Engineer: The target is a ketosteroid isomerase-like protein from Cytophagales.

Target sequence: MKQNLLLSFSVLLICFSSALAQKKTTAQQEVEKMVVLFFDALTEADMPKLRQTCTDDFLLLEDGEVWNLDTLQAKLAGGRPADFKRVNSFDFFRTDVRGDVAWLAYENTAVITRGQRERTIRWLESAVLEKTKRGWRLRVLHSTVIRDKP

Starting minibinder sequence: DDEDEDPELLYEKVLMGINYLEHLLERVDEGTPEGRRRARRYRRVLRRFRRYRDDPDGLIAEAREALREYRRLD

Here is the predicted structure of the unmutated complex.
């Protein structure tokens, strides 16, 4: 009843927890981390850091436009306003890795602060990554803003 | 529709747009009539938004007005 039954319950709970809390592989963690690093660099307007997260032929698809890294660099010229802060958080719905290619789907939430103003903005995004000699790098990012109904 | 866009997102887009127009203005070939026309257009847009340089709420409002004008034409 007794010790064997208690051990059986514990093993079942551990098994259920393991089945429900499916662990991500190292590759899955690495590609998700690269998305986080990309947005950290974007927040800082740090182009060298941002280029390190991307392949040379990276494309960003946003708001009906297609930007390469040179376009993005021009758009971020001059940095961020002094009172700008952005904190991104991510809900990864899917992180698929097959060989040297990965594709992700996730919700990206940003809390943007400018002085006393604070706004929350959300996007649905997808990303394609490629494993290069330097490790995983973003090759395509597509972003669509989530518009809340009033 | 443009009234639905979050003000902070619009502010970021306008700042990025200003930076990009300055970049284009640096590269435009003013030795051709087409290049001079483009340069005049870029300068006009930059002048419109520069008056709100220290007024983020004014910049956002002006950007919304510009979007409304654009949508009325197209």
């Amino acid at each position: 009843m007794k010790q064997n039954l208690l051990l059986s319950f514990s093993v079942l709970l551990i098994c259920f927890s393991s089945a429900l809390a499916q662990k991500k592989t190292t590759a899955q963690q690495e590609v998700e981390k690269m998305v986080v690093l990309f947005f950290d660099a974007l927040t800082e307007a740090d182009m060298p850091k941002l280029r390190q997260t991307c392949t040379d032929d990276f494309l960003l698809l946003e708001d009906g436009e297609v930007w390469n890294l040179d376009t993005l660099q021009a758009k971020l010229a001059g940095g961020r306003p002094a009172d700008f802060k952005r904190v991104n958080s991510f809900d990864f719905f899917r992180t698929d890795v097959r060989g040297d290619v990965a594709w992700l789907a996730y919700e990206n939430t940003a809390v943007i602060t400018r002085g006393q103003r604070e706004r929350t903005i959300r996007w649905l995004e997808s990303a394609v990554l490629e494993k290069t000699k330097r490790g995983w790098r973003l090759r395509v990012l597509h972003s669509t803003v989530i518009r809340d109904k009033p | 529709d443009d009234e639905d866009e979050d003000p902070e997102l619009l502010y970021e887009k306008v700042l990025m747009g200003i930076n990009y127009l300055e970049h284009l203005l640096e590269r435009v070939d003013e030795g051709t009539p087409e290049g001079r026309r483009r340069a005049r257009r870029y300068r006009r847009v930059l002048r419109r938004f520069r008056r709100y340089r220290d007024d983020p709420d004014g910049l956002i409002a002006e950007a919304r007005e510009a979007l409304r004008e654009y949508r009325r034409l197209d």

All structures and binding effects here are predictions from computer models, not measurements. What does the binder mutant D6N+P7D+N19L do?

Analyst: It ranks worse than the start and has no reliable modelled placement. Originally, loop residue D6 touches target I121, while in helix 1, P7 meets target R119 and N19 hydrogen-bonds to the backbone of target K75 and A77. Leucine's side chain cannot make those bonds, but any of the mutations could be responsible.

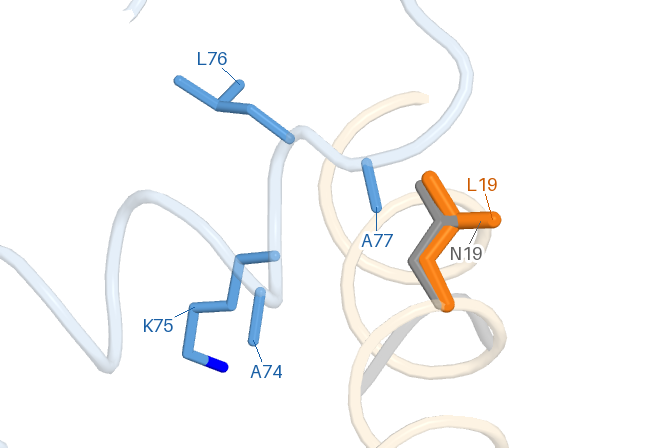
N19L overlaid on the starting pose near target K75 and A77, with the old side chain gray, the new one orange and target residues blue. Only one of the repeated predictions is pictured each time, with dashes for its possible hydrogen bonds; the description keeps to bonds found in a majority of the models.

Engineer: What about K13A, in helix 1?

Analyst: It is predicted to bind far more weakly. K13 forms a salt bridge with target D63, and the mutant finds no convincing pose. Since this mutation comes alone, losing that charge pair is the likely cause.

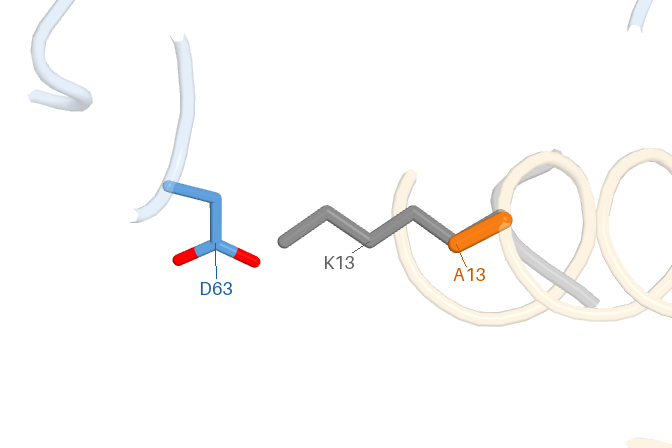
K13A overlaid on the starting pose beside target D63.

Engineer: And D4E+M16D+D57Q?

Analyst: That ranks much worse, with its placement uncertain. In the binder's loops, D4 only grazes target R147, while D57 pairs with target R117. Helix 1's M16 rests against target K75. Replacing a greasy side chain with a charge and neutralizing a salt bridge could both hurt.

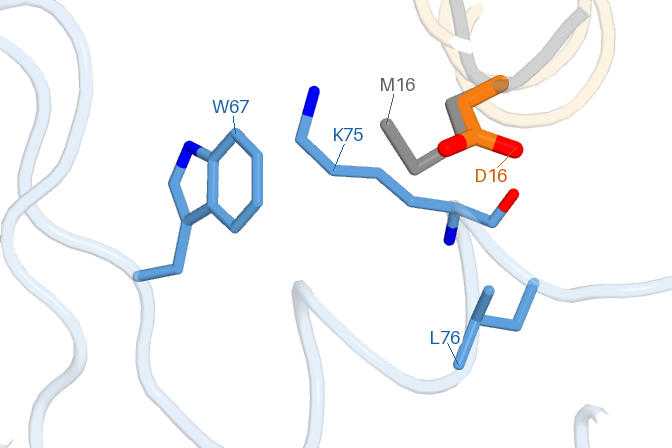
M16D overlaid on the starting pose near target W67, K75 and L76.

Engineer: How does L9K fare?

Analyst: It is predicted to bind much worse, and no dependable pose emerges. L9, in helix 1, lies against I121 on a target strand. That nonpolar patch probably cannot accommodate lysine's charge.

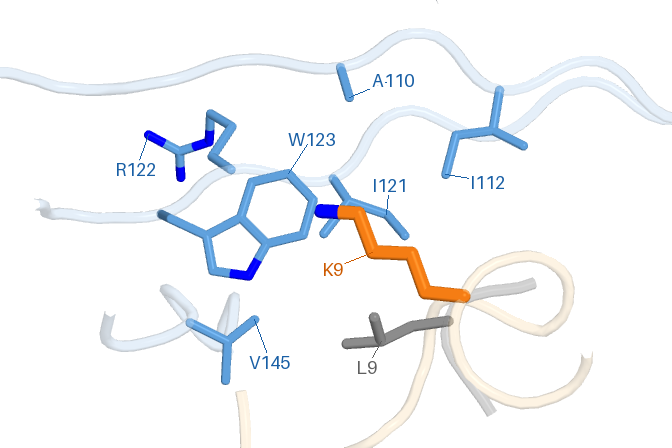
L9K overlaid on the starting pose near target I121, W123 and V145.

Engineer: What happens with D6L+L9W+D57Y?

Analyst: It ranks worse, so the start remains the best design so far. D6 and L9 both touch target I121, where tryptophan may be too bulky, and tyrosine cannot replace D57's salt bridge to target R117. Without a trustworthy pose, these remain guesses.

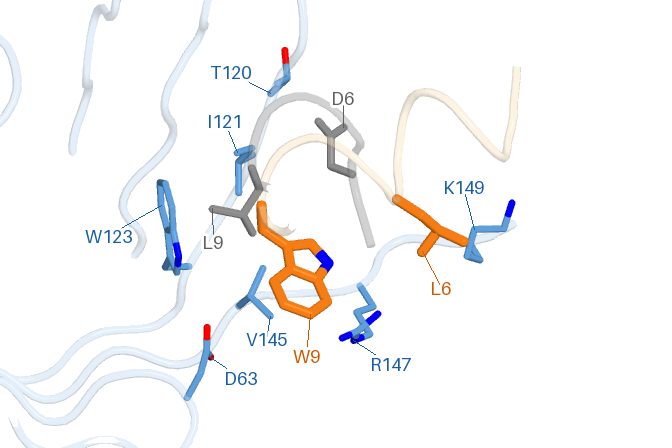
L9W and D6L near target I121, W123 and V145.

Engineer: And N19G+G58Y?

Analyst: This mutant is predicted to bind better and becomes the best design so far. Glycine gives up N19's hydrogen bonds and just brushes target A74, K75 and G78. Loop position 58 has no lasting target contact either way. Elsewhere, binder E8 gains a salt bridge to target R117, L9 reaches target V145, and Y11 meets target P81. Removing the side chain may let the helix settle closer, though neither mutation is tested alone.

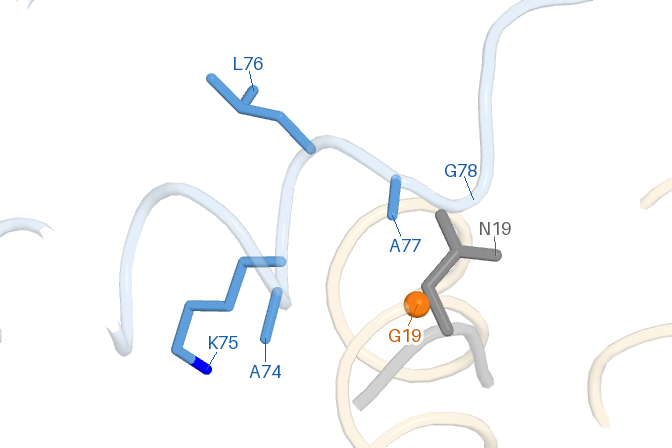
N19G beside target A74, K75 and G78.

Engineer: What does M16W+I60V do on that background?

Analyst: It ranks about the same and is not kept. M16 touches target W67 and K75, and the larger tryptophan adds target L42, L72 and L76. Binder Y11 and E12 also reach target F84. Position 60, in helix 3, stays off the interface. The contacts don't explain why the ranking stays level.

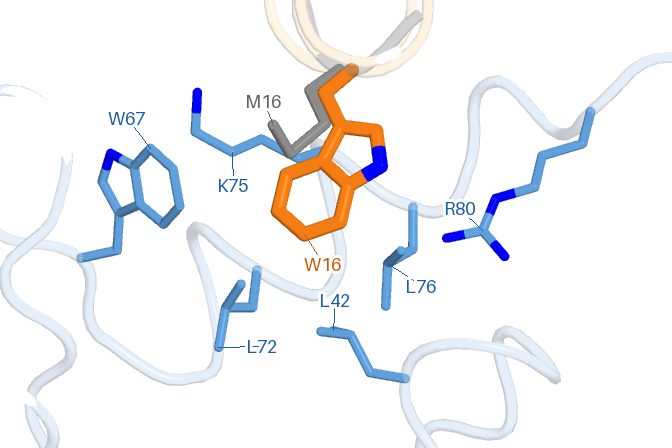
M16W among target L42, W67, L72, K75 and L76.

Engineer: How about L9F+E12T+D57I?

Analyst: Predicted binding is far weaker, with no credible pose. Phenylalanine adds bulk where L9 meets target V145. The other mutations remove acids that pair with target arginines: helix 1's E12 with R80 and R86, and D57 with R117. Those lost charges are plausible causes.

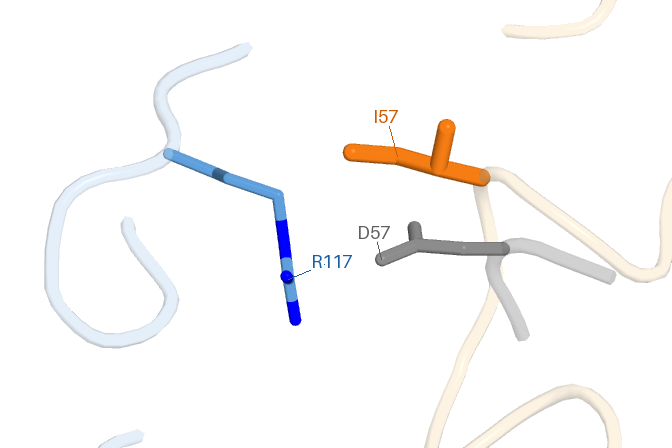
D57I beside target R117.

Engineer: And E5D+Y20A+R71A?

Analyst: It ranks far worse and cannot be placed reliably. Loop residue E5 hardly reaches target R147, but Y20, in helix 1, covers target T71, A74 and K75, and R71, in helix 3, pairs with target D63. The alanines remove both a broad ring and a charge, so either could matter.

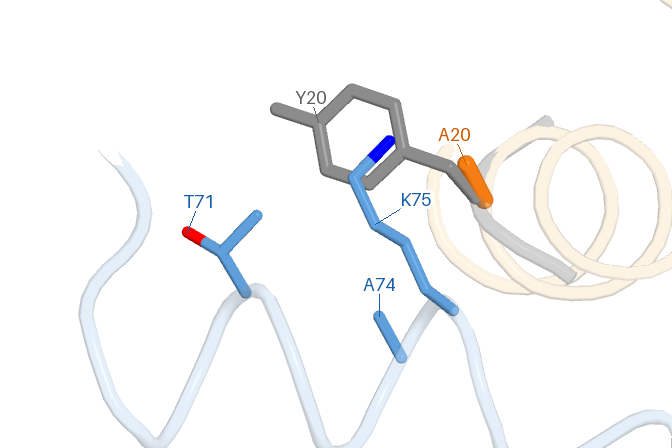
Y20A near target T71, A74 and K75.

Engineer: What about E5H+I18S+G19R?

Analyst: It is predicted to bind much more weakly. H5 has no persistent target contact, nor does position 18 in helix 1, before or after. R19 goes beyond glycine's light touch, lying against target K75, A77 and G78 and hydrogen-bonding to the backbone of A77 and G79. Binder D6 and K13 gain salt bridges, but Y11 loses target P81 and P56 loses target R114. Arginine may shift the binder, or serine may weaken its helix.

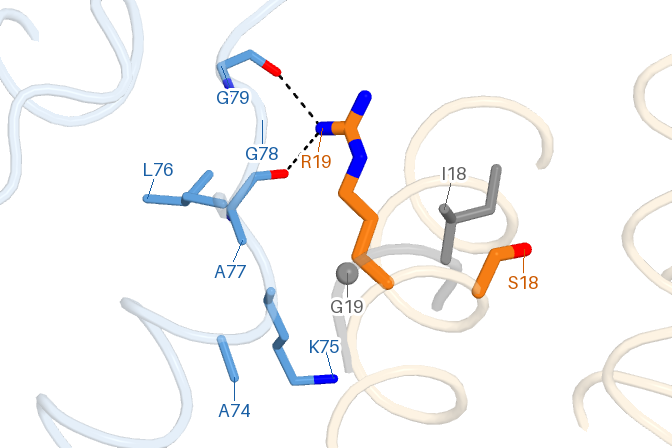
G19R and I18S near the target stretch from A74 to G79.

Engineer: How does E5F+E8Q+Y11F come out?

Analyst: It ranks worse. F5 now touches target D63. In helix 1, Q8 keeps target R119 and adds I121 but forfeits E8's salt bridges to R114 and R117, while F11 keeps target R114 and trades P81 for F84. Binder P56 also leaves target R114. The lost bridges may go uncompensated, but no mutation is isolated.

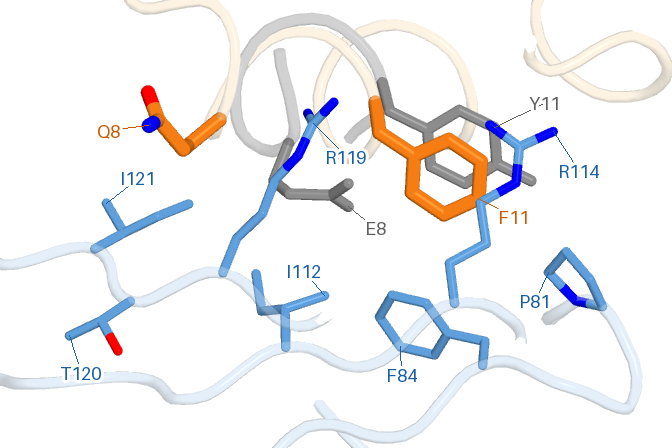
E8Q and Y11F near target F84, R114, R119 and I121.

Engineer: And E8L?

Analyst: It is predicted to bind far more tightly and is the new best design so far. Leucine surrenders E8's salt bridges but nestles among target I112, T113, R114, R117, E118 and R119. Binder Y11, E12 and L15 gain target F84, although L9 loses V145 and Y11 loses P81. Arginine has a greasy stem beneath its charged tip, and those stems and I112 probably suit leucine better than glutamate or glutamine.

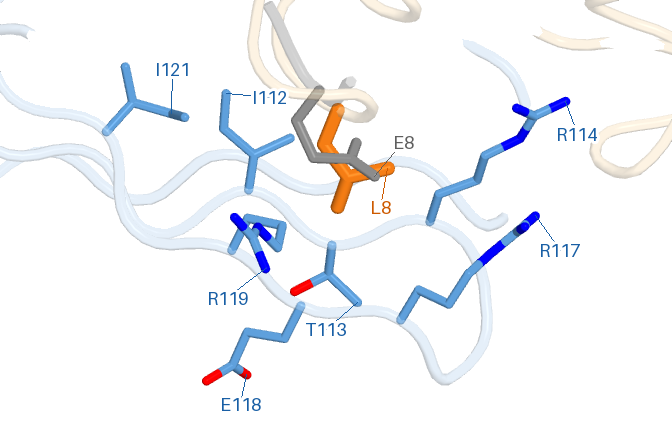
E8L among target I112, R114, R117 and R119.

Engineer: What does P7E+M16W+E30R do from there?

Analyst: It ranks better, and all three mutations carry forward. P7 has no regular target contact by now, whereas E7 pairs with target R117. W16 again extends methionine's contacts to target L42, L72 and L76, and loop position 30 stays away from the target. Binder D57 gains a bridge to target R114 as the backbone of binder Y52 and R53 lets go of it. Since M16W came earlier in a mutant that ranked level, it cannot simply take the credit.

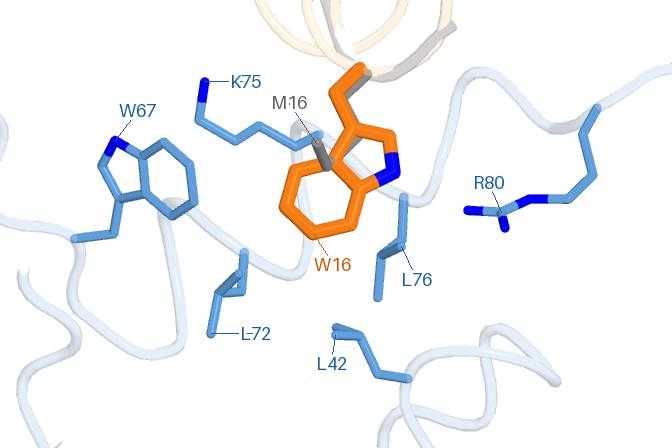
M16W near target L42, W67, L72, K75 and L76.

Engineer: How about E12D+Y20M+D57E?

Analyst: It is predicted to bind far worse, with no settled pose. Aspartate may be too short to keep E12's bridges to target R80 and R86, and methionine lacks the flat ring Y20 lays over target T71, A74 and K75. The mutation at 57 lengthens the acid that pairs with target R114 and R117.

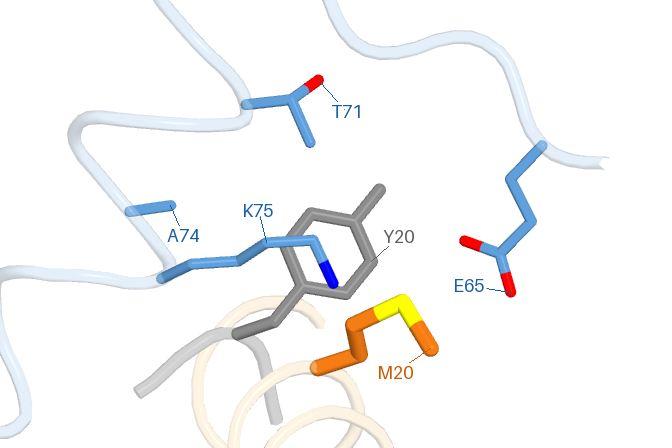
Y20M overlaid on the earlier design's pose near target T71, A74 and K75.

Engineer: And L15A+R71F?

Analyst: This one ranks worse. L15, in helix 1, sits against target R80, P81 and F84, while alanine only skims target K75, G78 and G79. F71 touches target D63 and E65 but cannot form R71's salt bridge. Either loss could account for the drop.

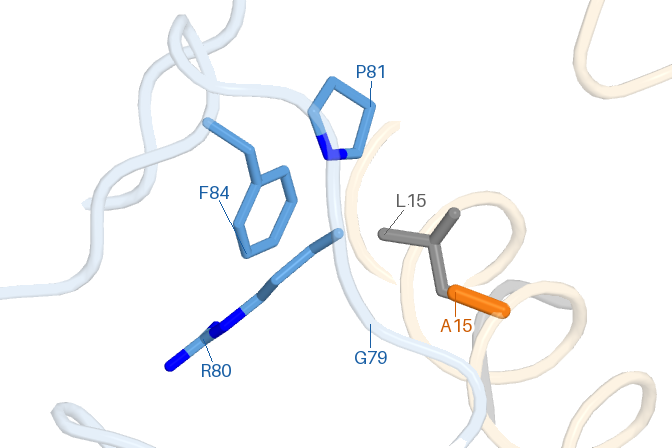
L15A near target R80, P81 and F84.

Engineer: What happens with E12F+W16F+L59S?

Analyst: It ranks much worse, and its pose is unresolved. F12 cannot pair with target R80 and R86 as E12 does, and F16 offers less surface to the hydrophobic site around target W67. L59 makes no sustained target contact, though serine there might loosen helix 3.

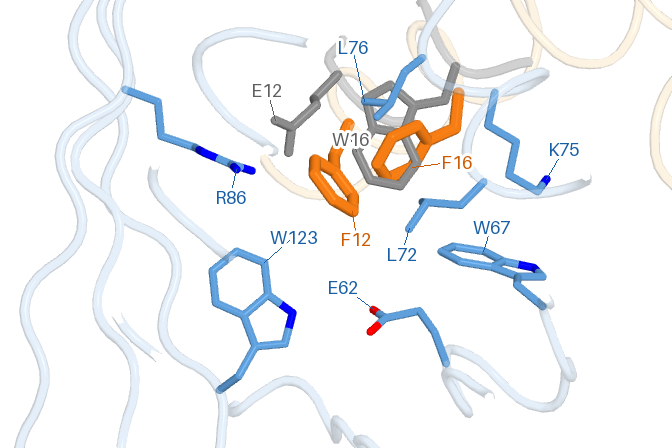
W16F and E12F near target W67, L76 and R86.

Engineer: What about L8Q+K13E?

Analyst: It is predicted to bind far more weakly, again without a reliable placement. Glutamine puts a polar group in L8's niche by target I112, and E13 would repel target D63, which K13 attracts. Both fit the earlier single mutants, though their shares are unknown.

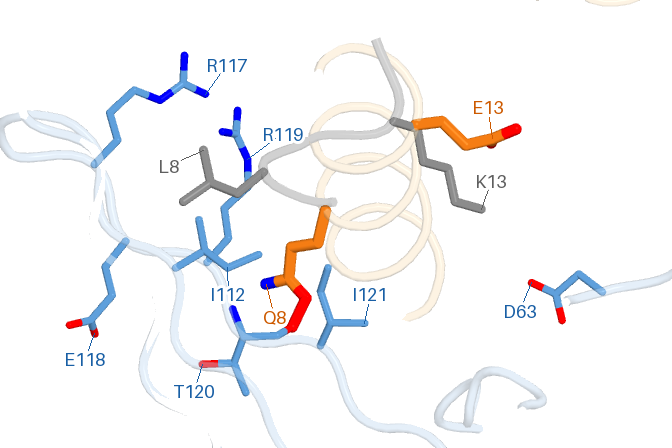
L8Q and K13E overlaid on the earlier design's pose near target I112, R119 and D63.

Engineer: And D57E alone?

Analyst: Predicted binding is essentially unchanged, so D57 stays. Glutamate keeps both salt bridges to target R114 and R117, suggesting that either acid serves. That points to E12D, Y20M or both as the trouble in E12D+Y20M+D57E.

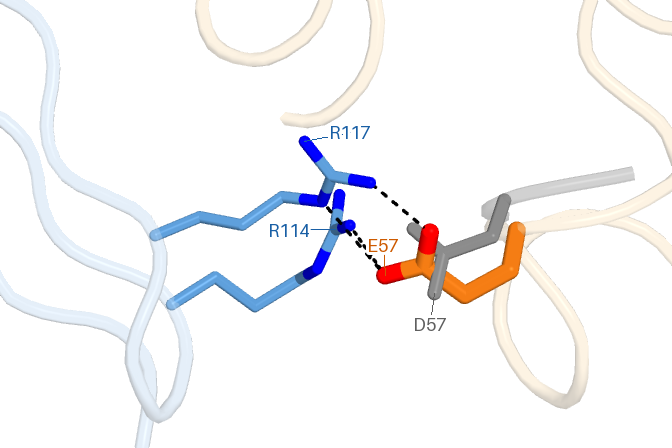
D57E beside target R114 and R117.

Engineer: Which design is best overall?

Analyst: The one carrying P7E+E8L+M16W+N19G+E30R+G58Y. It ranks far better than the start, and its interface is predicted with confidence.

Final sequence: DDEDEDELLLYEKVLWGIGYLEHLLERVDRGTPEGRRRARRYRRVLRRFRRYRDDPDYLIAEAREALREYRRLD

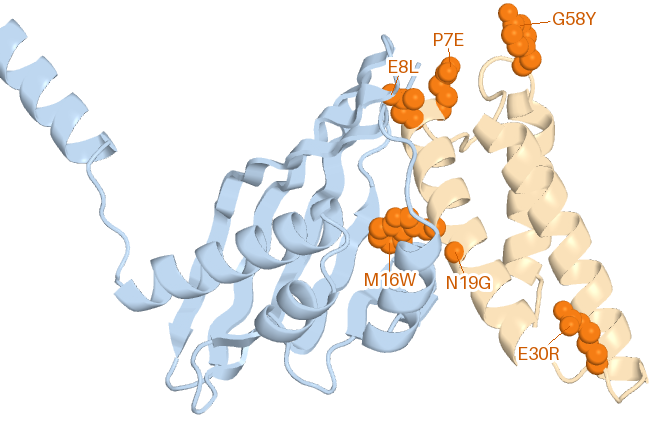
The final complex, with the target pale blue, the binder pale orange and side chains that differ from the start as orange spheres.

Engineer: What does this target want from a binder?

Analyst: The predictions favor a helix that combines nonpolar contacts with matched charges. Single mutations give the clearest evidence: leucine at binder position 8 by target I112 and the arginine stems, leucine rather than lysine at 9 by target I121, and lysine at 13 for target D63.

With less certainty, they favor E12 for target R80 and R86, Y11 and L15 against target P81 and F84, a large hydrophobic residue at 16 by target W67, glycine at 19, and Y20 over target T71, A74 and K75. E7 and either acid at 57 complement target R117, while R71 gives target D63 another partner.

Avoid charges in the nonpolar sites, removing the charges at 12 and 13, and trimming 15 or 20 to alanine. Extra contacts alone do not guarantee better predicted binding.